Client: I want to learn what makes a small protein bind this target better, one edit at a time. The target is a phage tail terminator-like protein from an unclassified Haematobacter, and the binder is a 79-residue minibinder.
Target sequence: MPVPAIETRIWMALKNRLLSLSLPPIAWPAAIFEKPDGPWIDVMNIMADNARIMVGSRGQHDRSGTLQLLVHHKLGTDYALSQETAGQIAAHFWPDLNMEFLGVRVRVIRAPDVHEGYRSDDGWWVTPIRIRWQSFS
Starting binder sequence: MSEKEKAFKKLIKDLKDKAKEFKEKGASAEAFDDMLLEFWEKAEKLLAESGPAADDYELQQDFDKKFLKEMDKIYKELQ

Backbone model:
């Protein structure tokens, strides 16, 4: 019985990739986070519906999901700088990138989506990045 | 060196020491997996207890990176 669980190893692989990059401070899921004076990133991993896991060909299973990065810049930051920052971060997650951790491989399946930014209620310009990944067990 | 930094370094050292102990005892693969999970839980607790101070994020990220790297190294040595 594998320990840690496959879902945990997938998260560790994604987290290890993020930690390998020179990024602004990250608000990790479920962690207490004090917003800095400069840019910061809210990270969430969204696992896909597990119903497909049970229907794999002759007992095969896969996992998929979306790694969401919400890049925050204080309102008043130059718009092009905010977009460039998000684009540079997204470029580190190219299609077919493999992230391996504890024997689990997680692959980026297409170019990340950099969505249009928006204003938050608390004074930030927020630029979403969505990174689609897949892992076969 | 801050108390947070000392605690981080001690946990990485303790992980290395426990892995060496388990290797010397001929511990099973299941025992190693359980040990890795236990230490990961300790690391997450230590990170949570270190608090949200913005000026500590570099230290926390450095620890997090080194700890995960050590876990993966130990795992690969067993394969």
């Amino acid at each position: 019985m594998p320990v840690p669980a496959i879902e945990t190893r997938i998260w560790m692989a994604l987290k290890n990739r993020l930690l390998s990059l020179s990024l602004p401070p990250i608000a990790w899921p479920a962690a207490i986070f004090e917003k800095p004076d400069g840019p910061w990133i809210d990270v969430m991993n969204i696992m896909a519906d597990n119903a497909r896991i049970m229907v794999g060909s002759r007992g095969q299973h896969d996992r998929s999901g979306t790694l969401q990065l919400l890049v925050h810049h204080k309102l008043g930051t130059d718009y092009a700088l905010s977009q460039e920052t998000a684009g540079q971060i997204a470029a580190h997650f190219w299609p077919d990138l493999n992230m391996e951790f504890l024997g689990v491989r997680v692959r980026v399946i297409r170019a990340p989506d950099v969505h249009e930014g928006y204003r938050s209620d608390d004074g930030w310009w927020v630029t979403p990045i969505r990174i689609r990944w897949q892992s076969f067990s | 060196m801050s108390e947070k930094e000392k605690a981080f370094k001690k946990l990485i050292k303790d992980l290395k020491d426990k892995a060496k102990e388990f290797k010397e005892k001929g511990a099973s693969a299941e025992a190693f997996d359980d040990m890795l999970l236990e230490f990961w839980e300790k690391a997450e607790k230590l990170l949570a207890e270190s608090g949200p101070a913005a000026d500590d994020y570099e230290l926390q990220q450095d620890f997090d990176k080194k700890f995960l790297k050590e876990m993966d190294k130990i795992y690969k040595e067993l394969q």
How does the starting design sit?

Consultant: It uses its second and third helices and the loop between them. On helix 2, D33 and L37 rest near the target's V3 and P4, W40 covers T8 and M12, and E44 pairs with the positive charge of K15. In the loop, P52 lies against the target's I32, F33 and E34, and A54 against P36. On helix 3, Y57 meets the target's P25 and F33, while Q61, D64 and K65 sit on L19. D64 also pairs with K15. Further along, L68 covers K15, N16 and F101, D72 touches F101, and Y75 reaches L102 and G103. Everything here, poses and rankings alike, is a structure model's expectation, and real binding may differ.

Client: Take D to P at position 72: good idea or bad idea for binding?

Consultant: In the parent sequence, D72 packs against the target's F101, and its side chain hydrogen-bonds to the backbone of L102. Bad idea; predicted binding drops sharply, and the parent stays as it was. The model can't place P72 reliably at the interface. The likely reason is that proline fits poorly inside a helix, so the edit may disturb helix 3 as well as remove the acid.

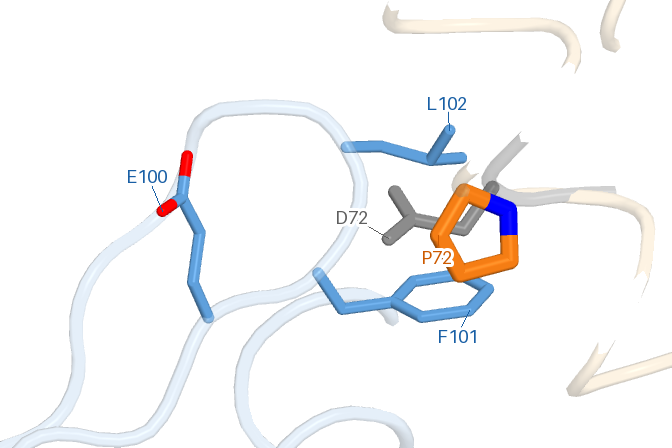
D72P in close-up, with the old side chain gray, the new one orange, and the target's E100, F101 and L102 blue. Dashes in these pictures mark polar contacts in a single prediction; the text counts only contacts that most of the models share.

Client: Next, D to V at position 34 together with L to Y at position 68. Does the pair render the binder less effective at binding the target?

Consultant: D34 makes only slight contact with the target's V3, while L68 covers K15, N16 and F101. Yes, much less effective, by prediction, so neither edit is kept. V34 grazes the target's P2. Y68 still meets F101 and gains M12, but gives up K15 and N16, and L37 loses V3. Y68 brings a polar hydroxyl to a spot where leucine is purely greasy, which may hurt, though the two edits can't be separated here.

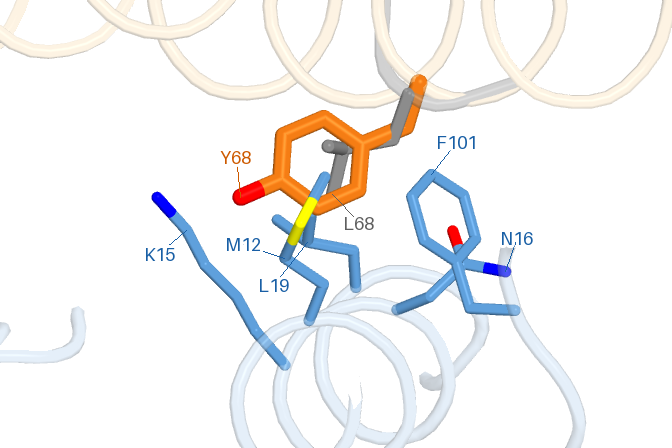
L68Y in close-up, with the target's M12, K15, N16, L19 and F101.

Client: Should I expect W to F at position 40 to leave binding to the target intact, or change it?

Consultant: W40 packs on the target's T8 and M12 from helix 2. Change it, for the better: predicted binding improves plainly, and F40 joins the parent sequence. F40 keeps T8 and M12 and adds W11. Nearby, L37 moves from V3 to A5, and A48 now packs on A31 and forms a backbone-to-backbone hydrogen bond with I32. There are losses too, including D72's bond to the backbone of L102. A smaller aromatic ring may simply fit better here.

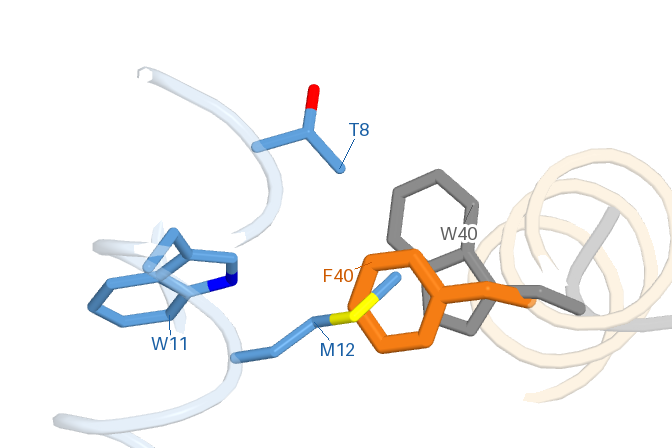
W40F in close-up, with the target's T8, W11 and M12.

Client: Should L to I at position 37, L to R at position 68 and Y to E at position 75 go into the affinity-maturation round together?

Consultant: L37 now packs on the target's A5, L68 on K15, N16 and F101, and Y75 on L102 and G103. No; the trio seems to undermine binding badly in the model, and the parent is unchanged. None of the three new side chains gets a dependable position. R68 and E75 put charge where greasy or aromatic groups had been, a plausible cause, but the round can't say which edit does the damage.

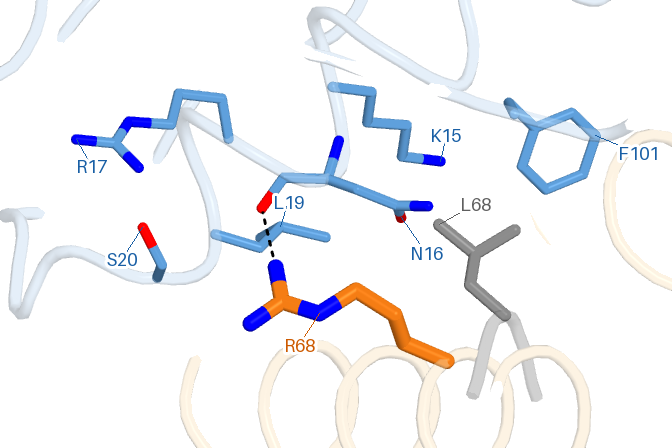
L68R in close-up, with the target's K15, N16, R17, L19, S20 and F101.

Client: Label the variant with A to T at position 53 and D to N at position 64 as gain, loss, or neutral with respect to binding.

Consultant: A53, in the loop, only brushes the target's E34. D64, on helix 3, forms a salt bridge with K15 and packs on L19. Loss, and a large one by prediction; both edits are dropped. Neither T53 nor N64 is placed with any certainty. Asparagine is about the size of aspartate but carries no charge, so it can't form the salt bridge with K15. That probably matters, although A53T travels with it.

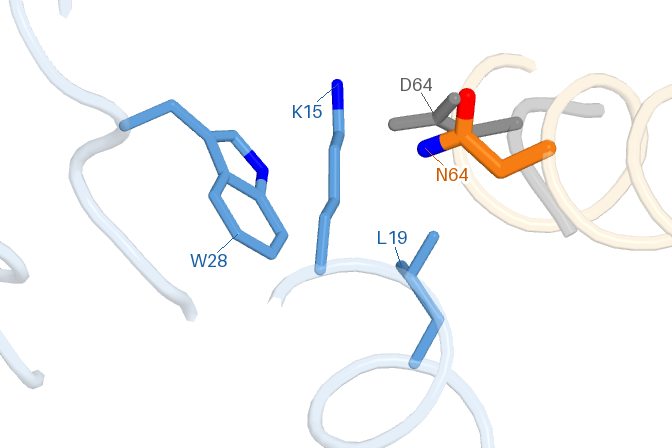
D64N in close-up, the variant laid onto the earlier design's pose, with the target's K15, L19 and W28.

Client: What about L to I at position 37 with D to E at position 72: good idea or bad idea?

Consultant: L37 packs on the target's A5, and D72 on F101. Good idea; predicted affinity rises plainly, and both edits enter the parent sequence. I37 lies lightly against the target's T8, R9 and M12, and E72 stays on F101. Glutamate keeps the negative charge of aspartate on a longer side chain, so the change at 72 is conservative. The contacts don't reveal which edit helps, or whether both do.

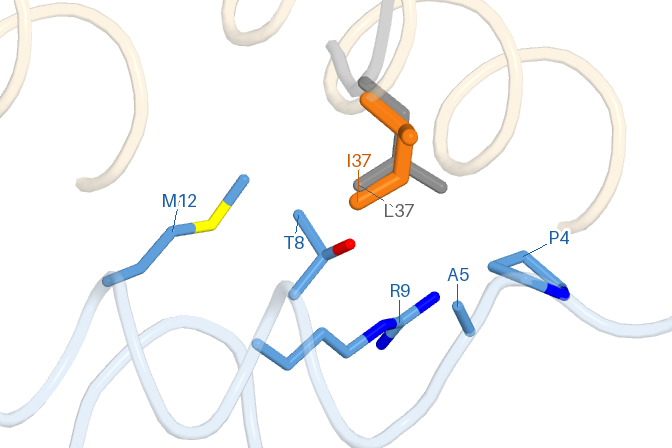
L37I in close-up, with the target's P4, A5, T8, R9 and M12.

Client: Does Q to H at position 79 render the binder less effective at binding the target?

Consultant: Q79 is the binder's last residue and has no lasting contact with the target. No; about equally effective, by prediction, so the parent keeps Q79. H79 finds no partner either. Q61 loses its contact with the target's L19, apparently at no real cost. A residue this far from the interface probably has little say in binding.

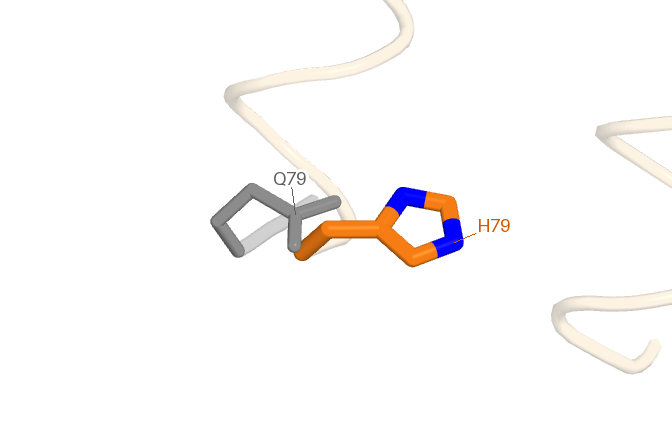
Q79H in close-up, with no target residue near enough to be drawn.

Client: Should I expect L to F at position 36 to leave binding intact, or change it?

Consultant: L36 sits on helix 2 and just grazes the target's L102. Change it, for the worse, and by a wide margin in the model; L36 stays. F36 does find contacts, on the target's P4 and M12, but the whole binder shifts. F40 then loses T8 and W11, and E44 loses a hydrogen bond to W11. The bulkier ring is probably hard to fit without displacing its neighbors.

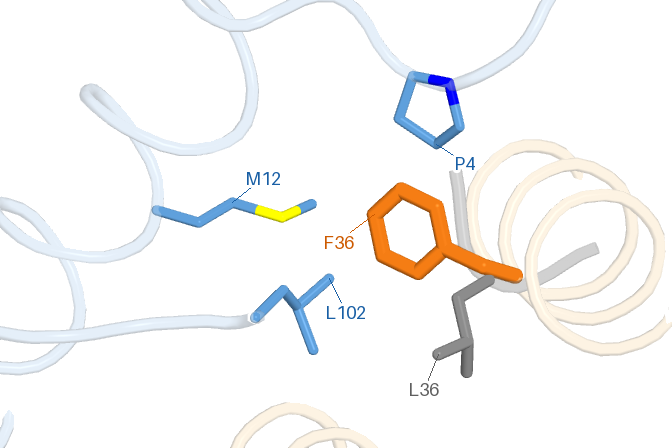
L36F in close-up, with the target's P4, M12 and L102.

Client: Should A to L at position 7, P to S at position 52 and A to P at position 54 go into the affinity-maturation round?

Consultant: A7, on helix 1, touches nothing on the target. P52 packs on F33, and its backbone bonds with that of E34. A54 packs on P36. Yes; the set seems to boost binding plainly, as modelled, and all three edits are carried forward. L7 still has no target contact. The backbone of S52 now bonds with those of both I32 and E34, P54 packs on E34, and E41 gains a hydrogen bond to T8. The loop may be better seated, but credit can't be divided among the three.

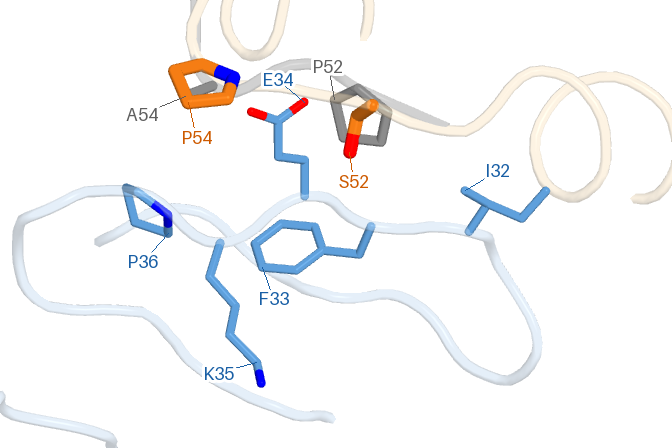
P52S and A54P in close-up, with the target's I32, F33, E34, K35 and P36.

Client: Label A to Y at position 48 plus G to V at position 51 as gain, loss, or neutral.

Consultant: A48 packs on the target's A31 and shares a backbone hydrogen bond with I32, while G51 just touches I32. Loss, a plain one by prediction, so the parent stands. Y48 covers A30 and A31, but its backbone bond to I32 is gone, and V51 has no lasting contact. E41 and E44 also lose their bonds to T8 and W11. Tyrosine is much larger than alanine and may crowd this spot, though G51V could contribute.

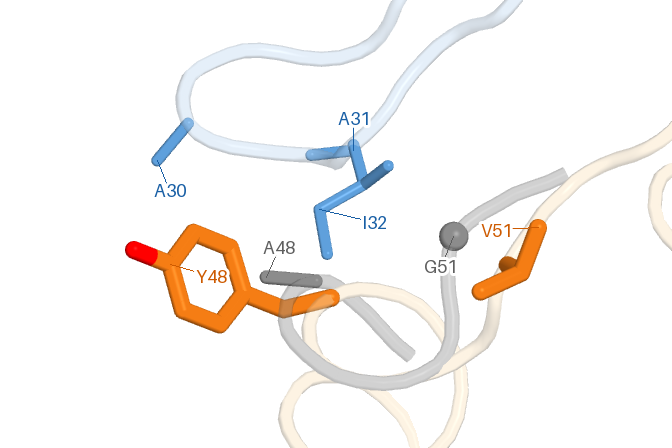
A48Y and G51V in close-up, with the target's A30, A31 and I32.

Client: Now K to E at position 25, I to V at position 37 and M to L at position 71. Good idea or bad idea?

Consultant: K25 has no target contact. I37 now packs fully on the target's A5, T8, R9 and M12, and M71 on M12. Bad idea; binding is expected to drop sharply, and none of the three is adopted. The binder shifts, V37 ends up on V3 and P4, and L71 only skims F101 and L102. F40, E41 and E44 lose contacts as well. Valine is smaller than isoleucine and may fill the spot less well, but the blame is shared among three edits.

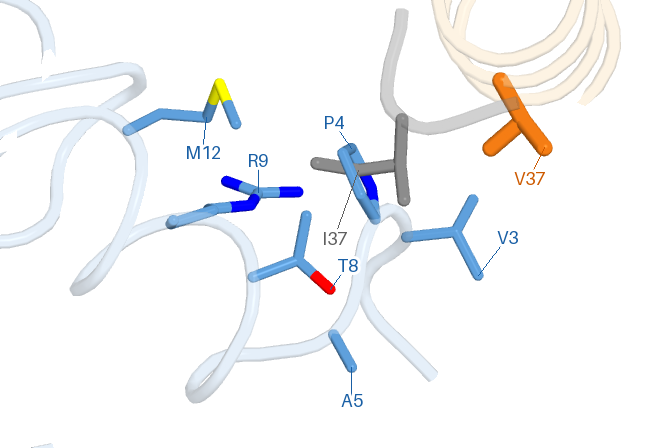
I37V in close-up, with the target's V3, P4, A5, T8, R9 and M12.

Client: Does L to H at position 68, on its own, render the binder less effective?

Consultant: L68 packs on the target's N16 and F101. Yes, far less effective in the model, and L68 is retained. H68 rests on K15 instead, the binder shifts, and E41 loses its bond to T8. Histidine is more polar than leucine, so it is likely a poorer partner for the greasy F101. As a single edit, this is the cleanest evidence so far that position 68 is sensitive.

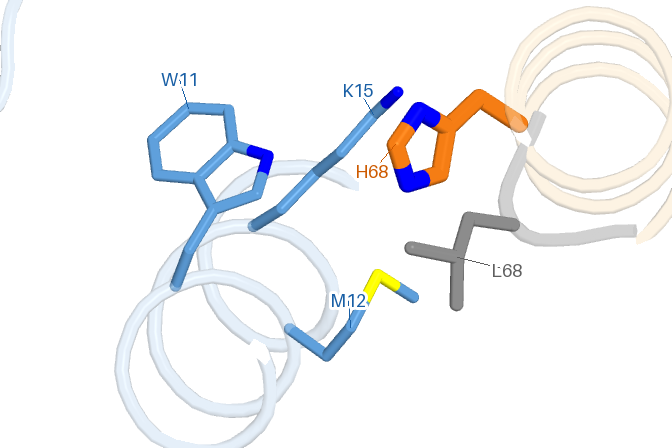
L68H in close-up, the old binder laid onto the new pose, with the target's W11, M12 and K15.

Client: Should I expect D to Q at position 33 to leave binding intact, or change it?

Consultant: D33 forms a salt bridge with the target's R9. Leave it intact: predicted binding is about the same, and the parent keeps D33. Q33 has no charge but still hydrogen-bonds to R9. A polar side chain that can reach the arginine seems to be enough here.

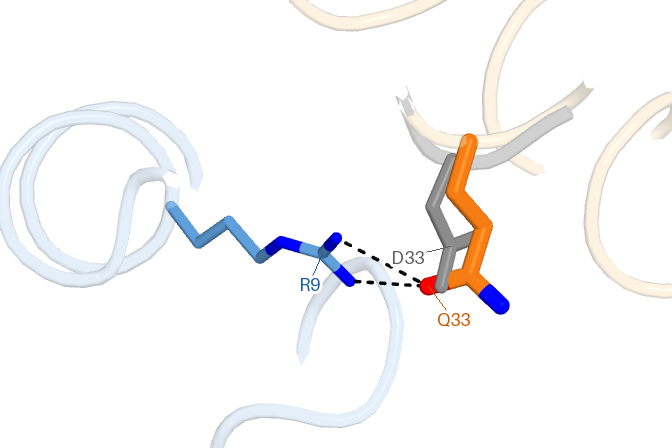
D33Q in close-up, with the target's R9.

Client: Should E to R at position 72 and Y to F at position 75 go into the affinity-maturation round?

Consultant: E72 packs on the target's F101, and Y75 on L102 and G103. No; together they seem to undermine binding severely, by prediction, and the parent is unchanged. The binder shifts, and neither R72 nor F75 keeps a steady contact. I37, E41 and A53 each lose a contact too. R72 reverses the charge at its position, while F75 only drops a hydroxyl, so the first is the larger chemical change. This round alone can't assign the blame.

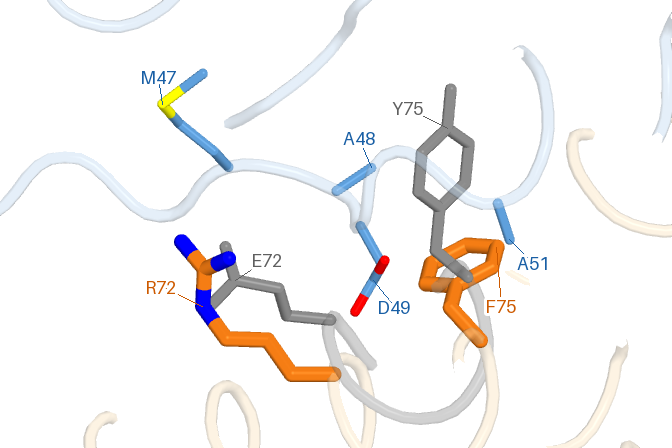
Y75F and E72R in close-up, the old binder laid onto the new pose, with the target's M47, A48, D49 and A51.

Client: Label the K to V variant at position 65 as gain, loss, or neutral.

Consultant: K65 packs on the target's L19 from helix 3. Neutral, as far as the model can tell, so K65 remains. V65 packs on L19 too, and E41's bond to T8 disappears without a visible penalty. The charge of lysine seems unimportant here; what both side chains offer L19 is nonpolar surface.

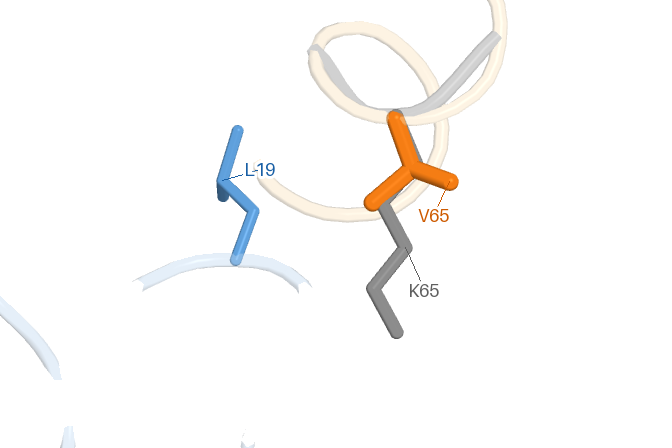
K65V in close-up, with the target's L19.

Client: And I to M at position 37 with S to Y at position 52: good idea or bad idea for binding?

Consultant: I37 packs on the target's A5, T8, R9 and M12, and the backbone of S52 bonds with those of I32 and E34. Bad idea; predicted binding falls steeply, and both edits are rejected. The model is unsure where either new side chain goes. Methionine is more flexible than isoleucine and tyrosine far bulkier than serine, so either could disturb the fit.

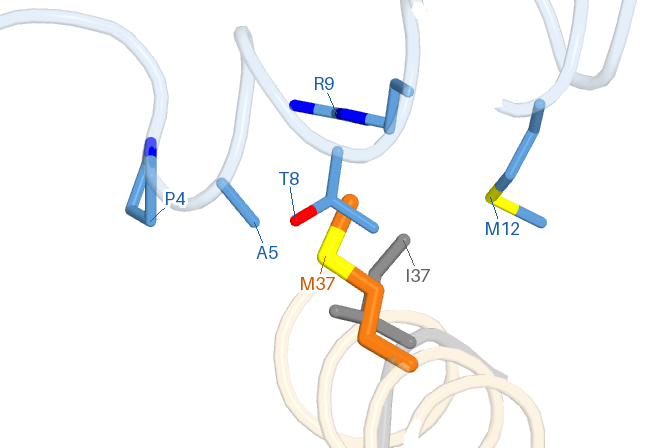
I37M in close-up, the variant laid onto the earlier design's pose, with the target's P4, A5, T8, R9 and M12.

Client: Does E to R at position 72 alone render the binder less effective?

Consultant: E72 packs on the target's F101. Yes, much less effective, by prediction, and E72 stays. R72 has no trustworthy position. Swapping a negative side chain for a positive one is enough to spoil the modelled interface, though the contacts don't show why. It also means Y75F has never been tested fairly, since its only round included this edit.

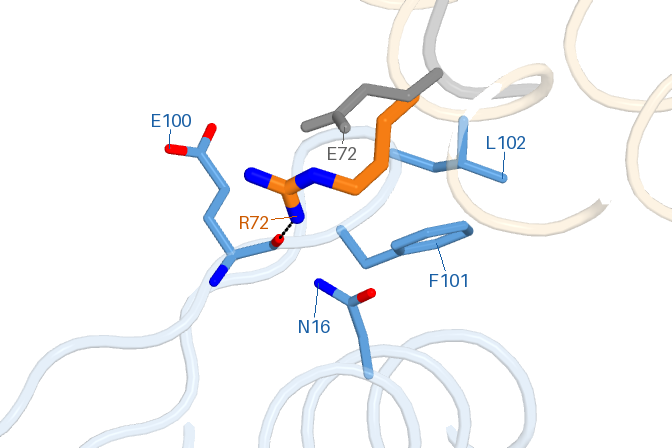
E72R in close-up, with the target's N16, E100, F101 and L102.

Client: So which sequence is the best overall?

Consultant: The parent as it now stands, with L7, I37, F40, S52, P54 and E72 in place of the starting residues. It is predicted to bind far better than the starting design, with a confidently modelled interface.
Final binder sequence: MSEKEKLFKKLIKDLKDKAKEFKEKGASAEAFDDMLIEFFEKAEKLLAESGSAPDDYELQQDFDKKFLKEMEKIYKELQ

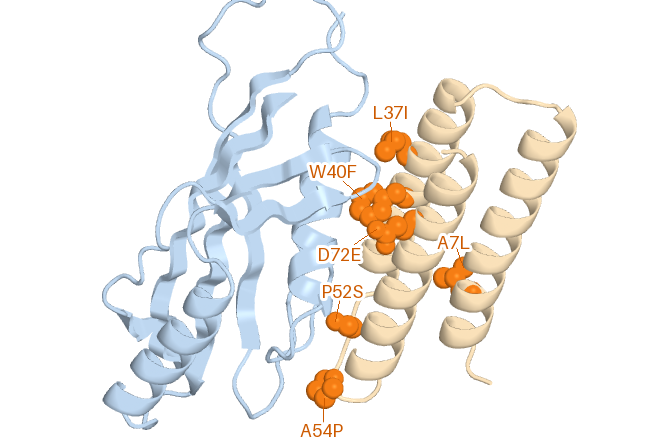
The whole final complex, target pale blue and binder pale orange, with the side chains that differ from the start shown as orange spheres.

Client: What does this target want from a binder?

Consultant: The predictions favor a greasy center with charged and polar groups around it. Position 68 needs leucine against the target's N16 and F101: histidine alone fails, and tyrosine and arginine fail in company. Position 40 favors phenylalanine over tryptophan, on T8, W11 and M12. Isoleucine looks suitable at 37, but every edit there comes with others, so that stays tentative.

For charge, keep an acid at 72, where arginine alone is strongly disfavored and proline fails too. D64 and E44 face the target's K15, and losing the charge at 64 is probably costly. Position 33 needs only a polar partner for R9, and 65 accepts lysine or valine on L19.

In the loop, S52 and P54 belong to a set that helps, and a small residue at 48 seems wise beside A31 and I32. Y75 is best left alone until it is tested singly. Above all, avoid added bulk at 36, which just grazes the target yet shifts the whole modelled pose when enlarged.